Antibody recognition of a phenylalanine-tRNA ligase domain

The target is the FDX-ACB domain of the phenylalanine-tRNA ligase beta subunit from Brucella suis biovar 1.

Target sequence: SLFQSLKRDYAFVVDAAVEAGNVVKAVSSADKKLIVGVQVFDIFTGASLGEGKKSIAVEVLLQPQDRTLTDEDLEALSKQIVASVAKQTGGVLR

Starting antibody Fv, numbered sequentially along each chain: VH: QVQLVQSGAEVKKPGSSVKVSCKASGYTFTSSTISWVRQAPGQGLEYLGYIKPFSGSTNYNEKFKGRVTITADKSTSTAYMELSSLRSEDTAVYYCARFRFGGPGEPNFDVWGQGTMVTVSS VL: DVVMTQSPLSLPVTLGQPASISCRSSQSLLVFLGIYELNWFQQRPGQSPRRLIYKASNRDSGVPDRFSGSGSGTDFTLKISRVEAEDVGVYYCMQSLYDPYTFGQGTKLEIK

In silico complex, binder last:
Amino acid sequence: SLFQSLKRDYAFVVDAAVEAGNVVKAVSSADKKLIVGVQVFDIFTGASLGEGKKSIAVEVLLQPQDRTLTDEDLEALSKQIVASVAKQTGGVLR
Amino acid sequence: QVQLVQSGAEVKKPGSSVKVSCKASGYTFTSSTISWVRQAPGQGLEYLGYIKPFSGSTNYNEKFKGRVTITADKSTSTAYMELSSLRSEDTAVYYCARFRFGGPGEPNFDVWGQGTMVTVSS
Amino acid sequence: DVVMTQSPLSLPVTLGQPASISCRSSQSLLVFLGIYELNWFQQRPGQSPRRLIYKASNRDSGVPDRFSGSGSGTDFTLKISRVEAEDVGVYYCMQSLYDPYTFGQGTKLEIK
């Protein structure tokens, strides 16, 4: 590609029953052109998150197709990812 | 309890390689990122790269990309950093560190290894 | 690479007085809605570094409340409300948003 890929890490607090695969699907669907990979890299359960909660951290690989991403583009993407995860899993960004 | 224990100090000749180990205990090894950071004598901290043992994903500082390899062995809960084509300016203390997304009331914060001194001289 | 610039590089302080360390990044560290991937570390003489602050303003577990972080965009500040003898060391900011992660040059805090 003519444009350098980027990685972004996000972590979401979800109910313990939410499968990590559901978070991955929600993140992946936020922008199917720009997001080319989503991998879980940390699952944390602790009392600080609240009863019945866990944290799922994902690494998101971005591959721009037609331009270098601006700060505005990246903030808009984060908004889309956060909204998608909230809608599909009830998860909240940490 | 949560610990990262690094291998011992090494003296190397220019042009050779060094491989530093970082053994984790007290937590699930695949549950966070292991980063490598170095510090030359009297100097600041410099980030080398990381491995995410859960996924196998790595990233390297472009300054070192051709010379640094970071790996993990899940069966021994050990991460490794290998630096090749050593130069005198690679003389430094090398640290491994585990970073977590901590929150309010979390008793665990970031954990660093004790450091490994690598001296490159002829 | 994102360049992180600290000021001052040397900070002599009288015990019990406040201290303030500035960190500027060459790019915005905003993730989303007030969340910034800016970290502060302390390295006491002869020791490994330890994290004090994550996401610009959150104290790590076990960090005294005299330490506080603030800032947004590209400009961040670490404050120590009342410097104690144990605070002697070098302080680093680090961004963890863009690969590779990068540190500031360090600020050496000393007691006058």

All structures and outcomes described here are computed rather than measured, with each effect judged at the predicted interface.

With heavy S55I and heavy G103P, interaction with the target is predicted to be slightly favoured. In CDR-H2, serine rests against target Q39, whereas isoleucine also reaches F41 and E59. In CDR-H3, glycine only grazes target R94, whereas proline lies against F44, L49 and R94. Added nonpolar contact plausibly helps, though neither mutation can be credited separately. Both are carried forward.

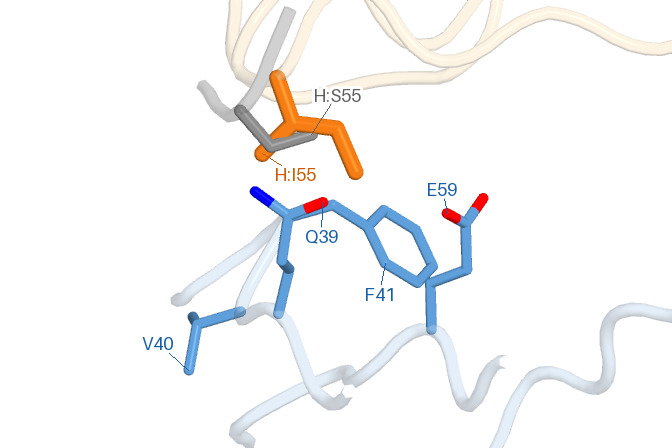
Heavy S55I beside target Q39, V40, F41 and E59, with the old side chain gray, the new one orange and target residues blue. Each close-up shows one of several predicted models, with close polar atoms joined by dashes; the discussion ignores those that don't recur across predictions.

Here is what heavy S57Q and heavy P103S do to the best design so far: they sharply lower its predicted affinity. Heavy S57 in CDR-H2 hydrogen-bonds to target K7 and E59, and glutamine may be too long to do so, while serine offers less packing surface than proline. The mutant cannot be placed reliably on the target, so these reasons remain conjecture. Neither mutation is kept.

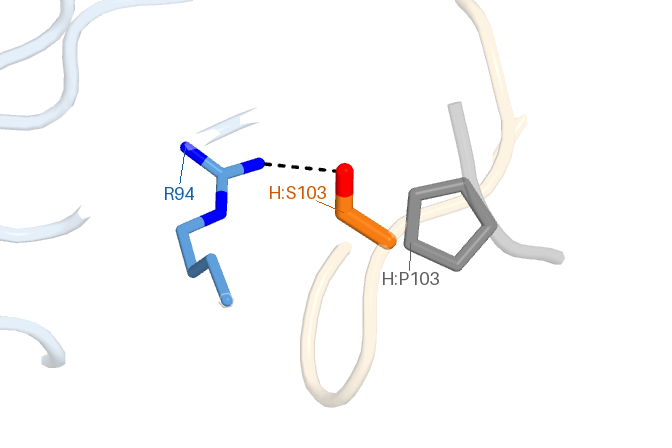
Heavy P103S near target R94, with the earlier binder overlaid on the new pose.

As for heavy S57Y with light I35Y, the antibody is expected to bind far worse. Bulky rings replace the same hydrogen-bonding serine and a CDR-L1 isoleucine that touches target L93 and R94. Crowding is possible, but the modelled pose is too uncertain to show it. The pair is dropped.

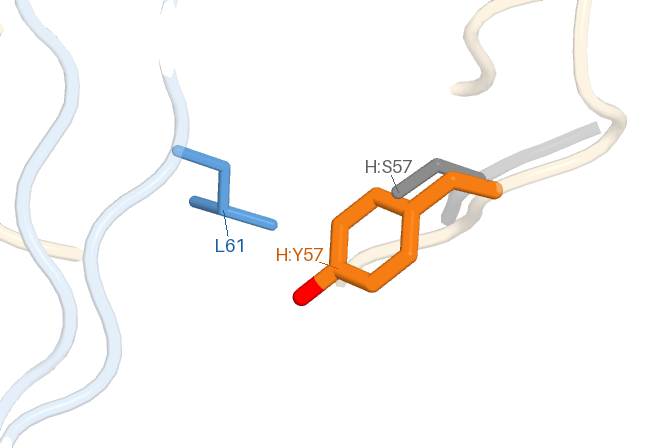
Heavy S57Y near target L61, with the earlier binder overlaid on the new pose.

In the mutant with heavy I55N and heavy T58Y, the computed interaction is disfavoured. Asparagine hydrogen-bonds to target Q39 and the V40 backbone and still touches F41, but gives up isoleucine's contact with E59. Heavy position 58 keeps its backbone hydrogen bond to target K7. The new polar bonds may not repay the cost of removing water from an amide, although tyrosine could share the blame. Both are discarded.

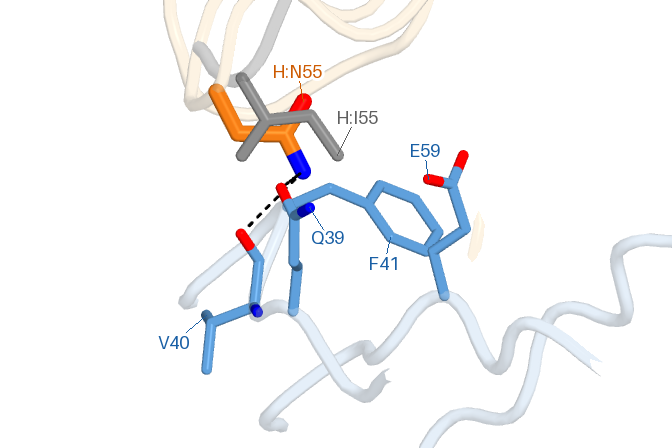
Heavy I55N with target Q39, V40, F41 and E59.

Together, heavy S32G and light Y98R raise predicted affinity greatly. In CDR-H1, serine has no stable contact, whereas glycine forms a backbone hydrogen bond to target D42, perhaps through its greater conformational freedom. In CDR-L3, tyrosine's hydrogen bond to target D71 and packing against L74 give way to a salt bridge with D71, whose negative charge suits arginine. Heavy R100 also gains contacts with target F44 and the I43 backbone. Either mutation could dominate, and both join the best design so far.

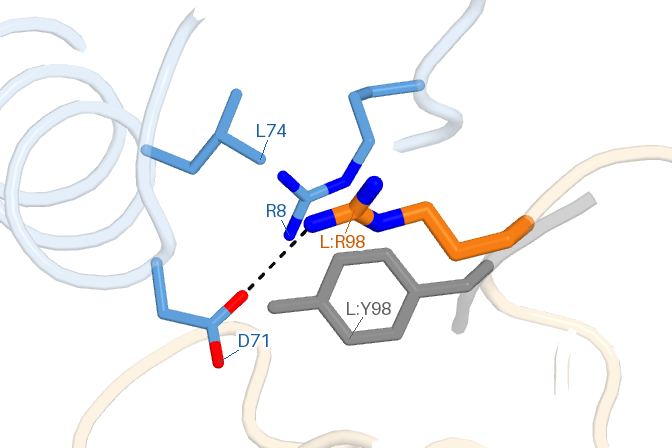
Light Y98R with target R8, D71 and L74.

As for heavy F101V with heavy P104Q, the antibody ends up binding about as well as before in the prediction. Within CDR-H3, valine trades phenylalanine's contact with target F41 for one with R94. Glutamine retains the backbone hydrogen bond to target S48 and adds packing there. Gains and losses nearby appear to cancel, and neither mutation is adopted.

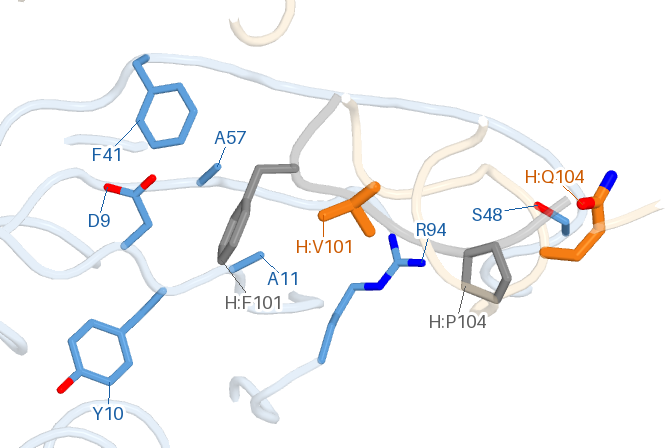
Heavy F101V and P104Q with target D9, Y10, A11, F41, S48, A57 and R94.

With heavy K52N and heavy R100S, interaction is predicted to be strongly disfavoured. The CDR-H2 lysine forms salt bridges with target D9 and E59, and the CDR-H3 arginine pairs with target D42. Short, neutral replacements cannot supply that charge, which probably matters on these acidic strands. No dependable pose emerges, the two effects cannot be separated, and both original residues stay.

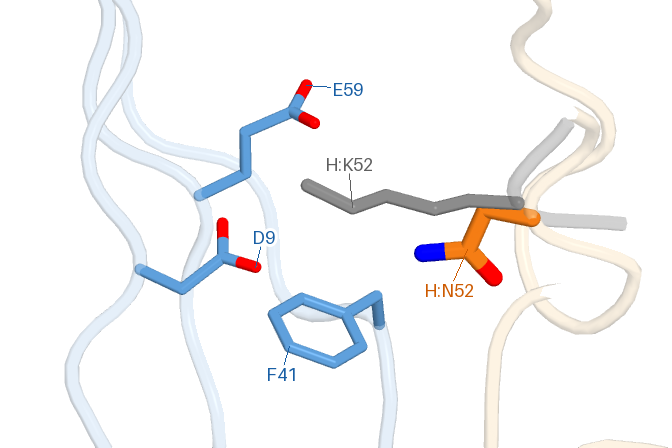
Heavy K52N with target D9, F41 and E59.

Here is what heavy F101I does alone: it leaves predicted affinity about unchanged. Isoleucine keeps the contact with target F41, adds D9 and A11, and bonds through its backbone to R94, while heavy G32 loses its bond to target D42. An aromatic ring thus seems unnecessary here, but the mutation is not retained.

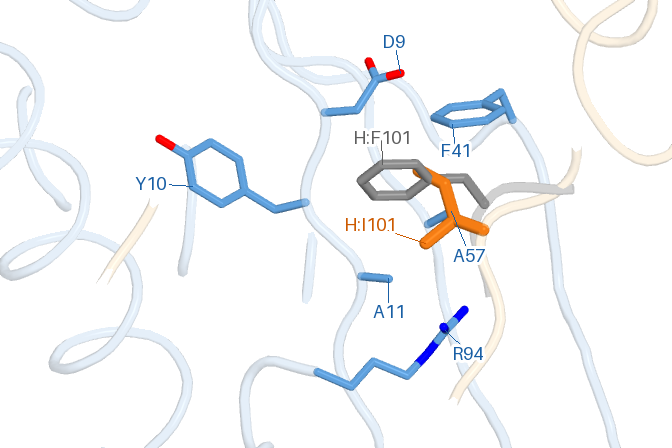
Heavy F101I with target D9, Y10, A11, F41, A57 and R94.

As for heavy F101M with heavy P104D, the antibody is expected to bind much as before. Methionine lies along target D9, Y10 and A11 instead of F41. Aspartate exchanges proline's backbone bond to target S48 for a salt bridge with R94. Meanwhile heavy R100 loses its bond to target I43 and heavy P103 leaves target L49, possibly offsetting the new charge pair. The best design so far stands.

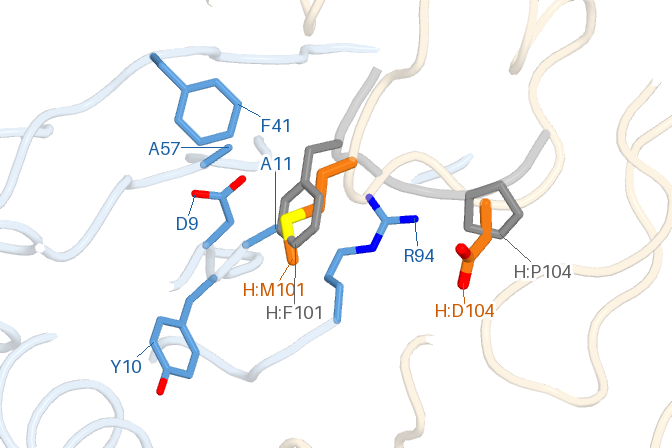
Heavy F101M and P104D with target D9, Y10, A11, F41, A57 and R94.

In the mutant with heavy K52F and light R98L, the modelled interaction is heavily disfavoured. Hydrophobic side chains replace the lysine paired with target D9 and E59 and the arginine paired with target D71. Leaving those carboxylates without partners is a likely cause, though the new contacts cannot be assigned with confidence. Both mutations are rejected.

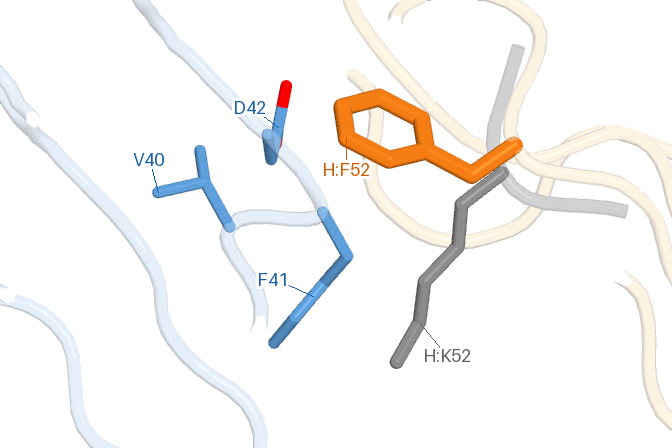
Heavy K52F near target V40, F41 and D42, with the earlier binder overlaid on the new pose.

Heavy F101Y and light F32W leave computed affinity roughly where it is. Tyrosine touches target D9, A11 and A57 in place of F41. In CDR-L1, phenylalanine covers target S78, K79 and V82 on a helix, along with nearby L93; tryptophan keeps K79 and L93 but shifts toward E75. Both sites seem to accommodate a larger ring, and neither change is kept.

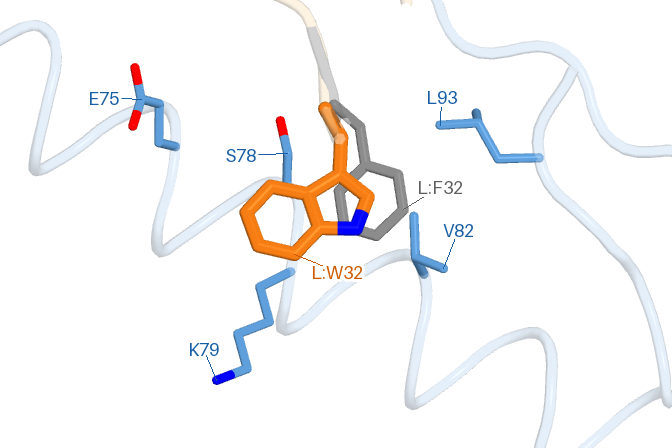
Light F32W with target E75, S78, K79, V82 and L93.

As for heavy G32F with light Q27H, the antibody is predicted to bind worse. Phenylalanine loses glycine's backbone bond to target D42 and, like the original serine, finds no lasting contact. Histidine in CDR-L1 settles against target D71, which glutamine only brushes, while heavy P103 moves from target F44 and L49 to V13 and R94. This fits a preference for glycine without isolating it. The pair is set aside.

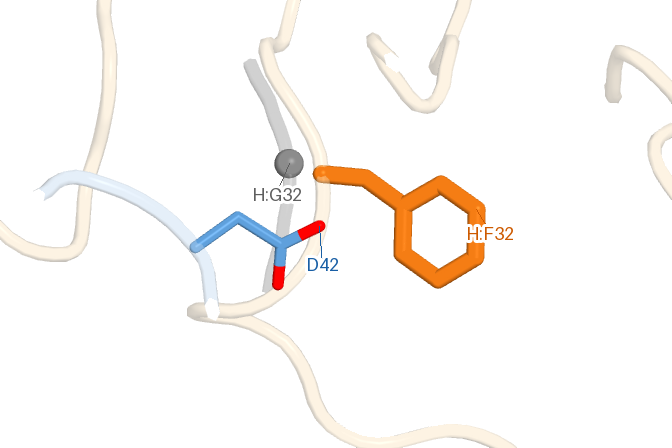
Heavy G32F with target D42.

With heavy G102T and heavy P103Y, the predicted interaction is slightly disfavoured. Threonine makes a backbone hydrogen bond to target R94 where glycine has no regular partner. Tyrosine keeps proline's contact with target L49 but exchanges F44 for V13 and R94. That shift, or the accompanying loss of the bond between heavy G32 and target D42, may outweigh the gains. Neither mutation is carried forward.

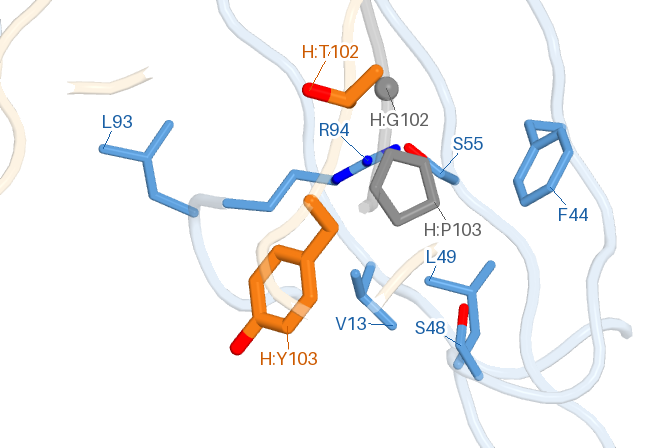
Heavy G102T and P103Y with target V13, F44, S48, L49, S55, L93 and R94.

Here is what heavy P104S and light F32M do: they keep expected affinity about the same. Serine loses proline's backbone bond to target S48 and only skims S48 and R94. Methionine reproduces phenylalanine's contacts with target S78, K79, V82 and L93, suggesting that this patch accepts hydrophobic bulk with or without a ring. The best design so far is unchanged.

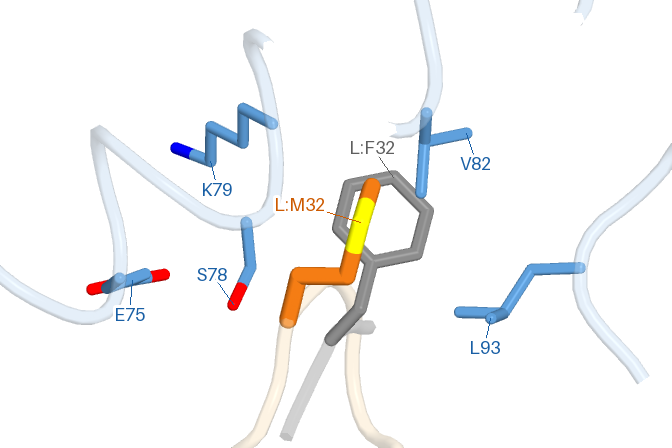
Light F32M with target E75, S78, K79, V82 and L93.

As for heavy E106M, the antibody is predicted to bind slightly better. Both side chains at this CDR-H3 position lie against target F44, and nonpolar methionine probably suits that ring better than a carboxylate does. Neighbouring contacts also adjust: heavy P103 leaves target F44 for V13 and R94, and heavy P104 meets target R94. The gain belongs to this single mutation, which is kept.

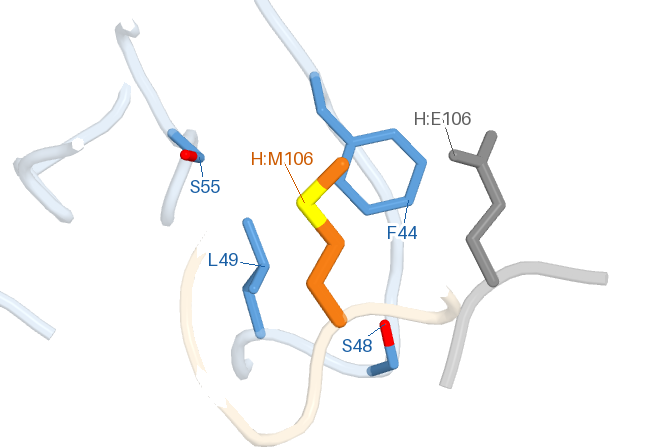
Heavy E106M near target F44, S48, L49 and S55, with the earlier binder overlaid on the new pose.

The best design overall combines heavy S32G, S55I, G103P and E106M with light Y98R. Its interface is modelled with confidence, and it is predicted to bind far better than the starting antibody.

Final sequence: VH: QVQLVQSGAEVKKPGSSVKVSCKASGYTFTSGTISWVRQAPGQGLEYLGYIKPFIGSTNYNEKFKGRVTITADKSTSTAYMELSSLRSEDTAVYYCARFRFGPPGMPNFDVWGQGTMVTVSS VL: DVVMTQSPLSLPVTLGQPASISCRSSQSLLVFLGIYELNWFQQRPGQSPRRLIYKASNRDSGVPDRFSGSGSGTDFTLKISRVEAEDVGVYYCMQSLRDPYTFGQGTKLEIK

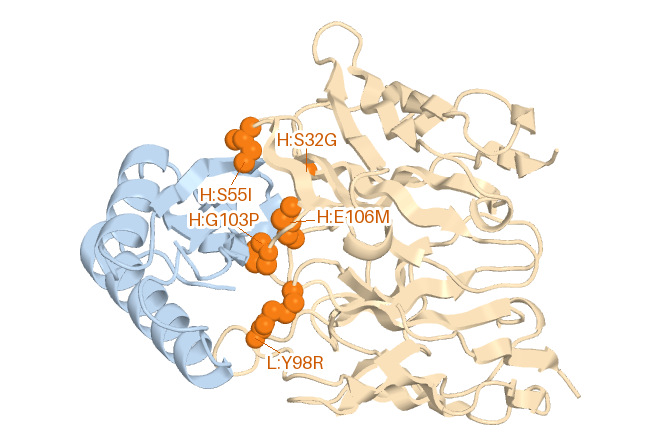
The whole final complex, with the target pale blue, the binder pale orange and side chains that differ from the start as orange spheres.

Against this target, the predictions favour positive side chains opposite its carboxylates: heavy K52 at target D9 and E59, heavy R100 at target D42, and light R98 at target D71. They also favour nonpolar packing, with heavy F54 and I55 around target F41, heavy M106 on target F44, heavy P103 beside target V13 and R94, and a sizeable hydrophobic residue at light position 32 against the helix. Small residues appear to suit heavy position 32, where glycine bonds to target D42, and heavy position 57, where serine bonds to target K7 and E59.

Heavy position 101 tolerates various hydrophobic side chains and heavy position 104 various polar ones, with no clear predicted gain. The changes to avoid, all inferred from paired mutations, are neutralising the salt bridges, enlarging heavy position 32 or 57 or light position 35, and putting small polar residues at heavy position 55 or 103.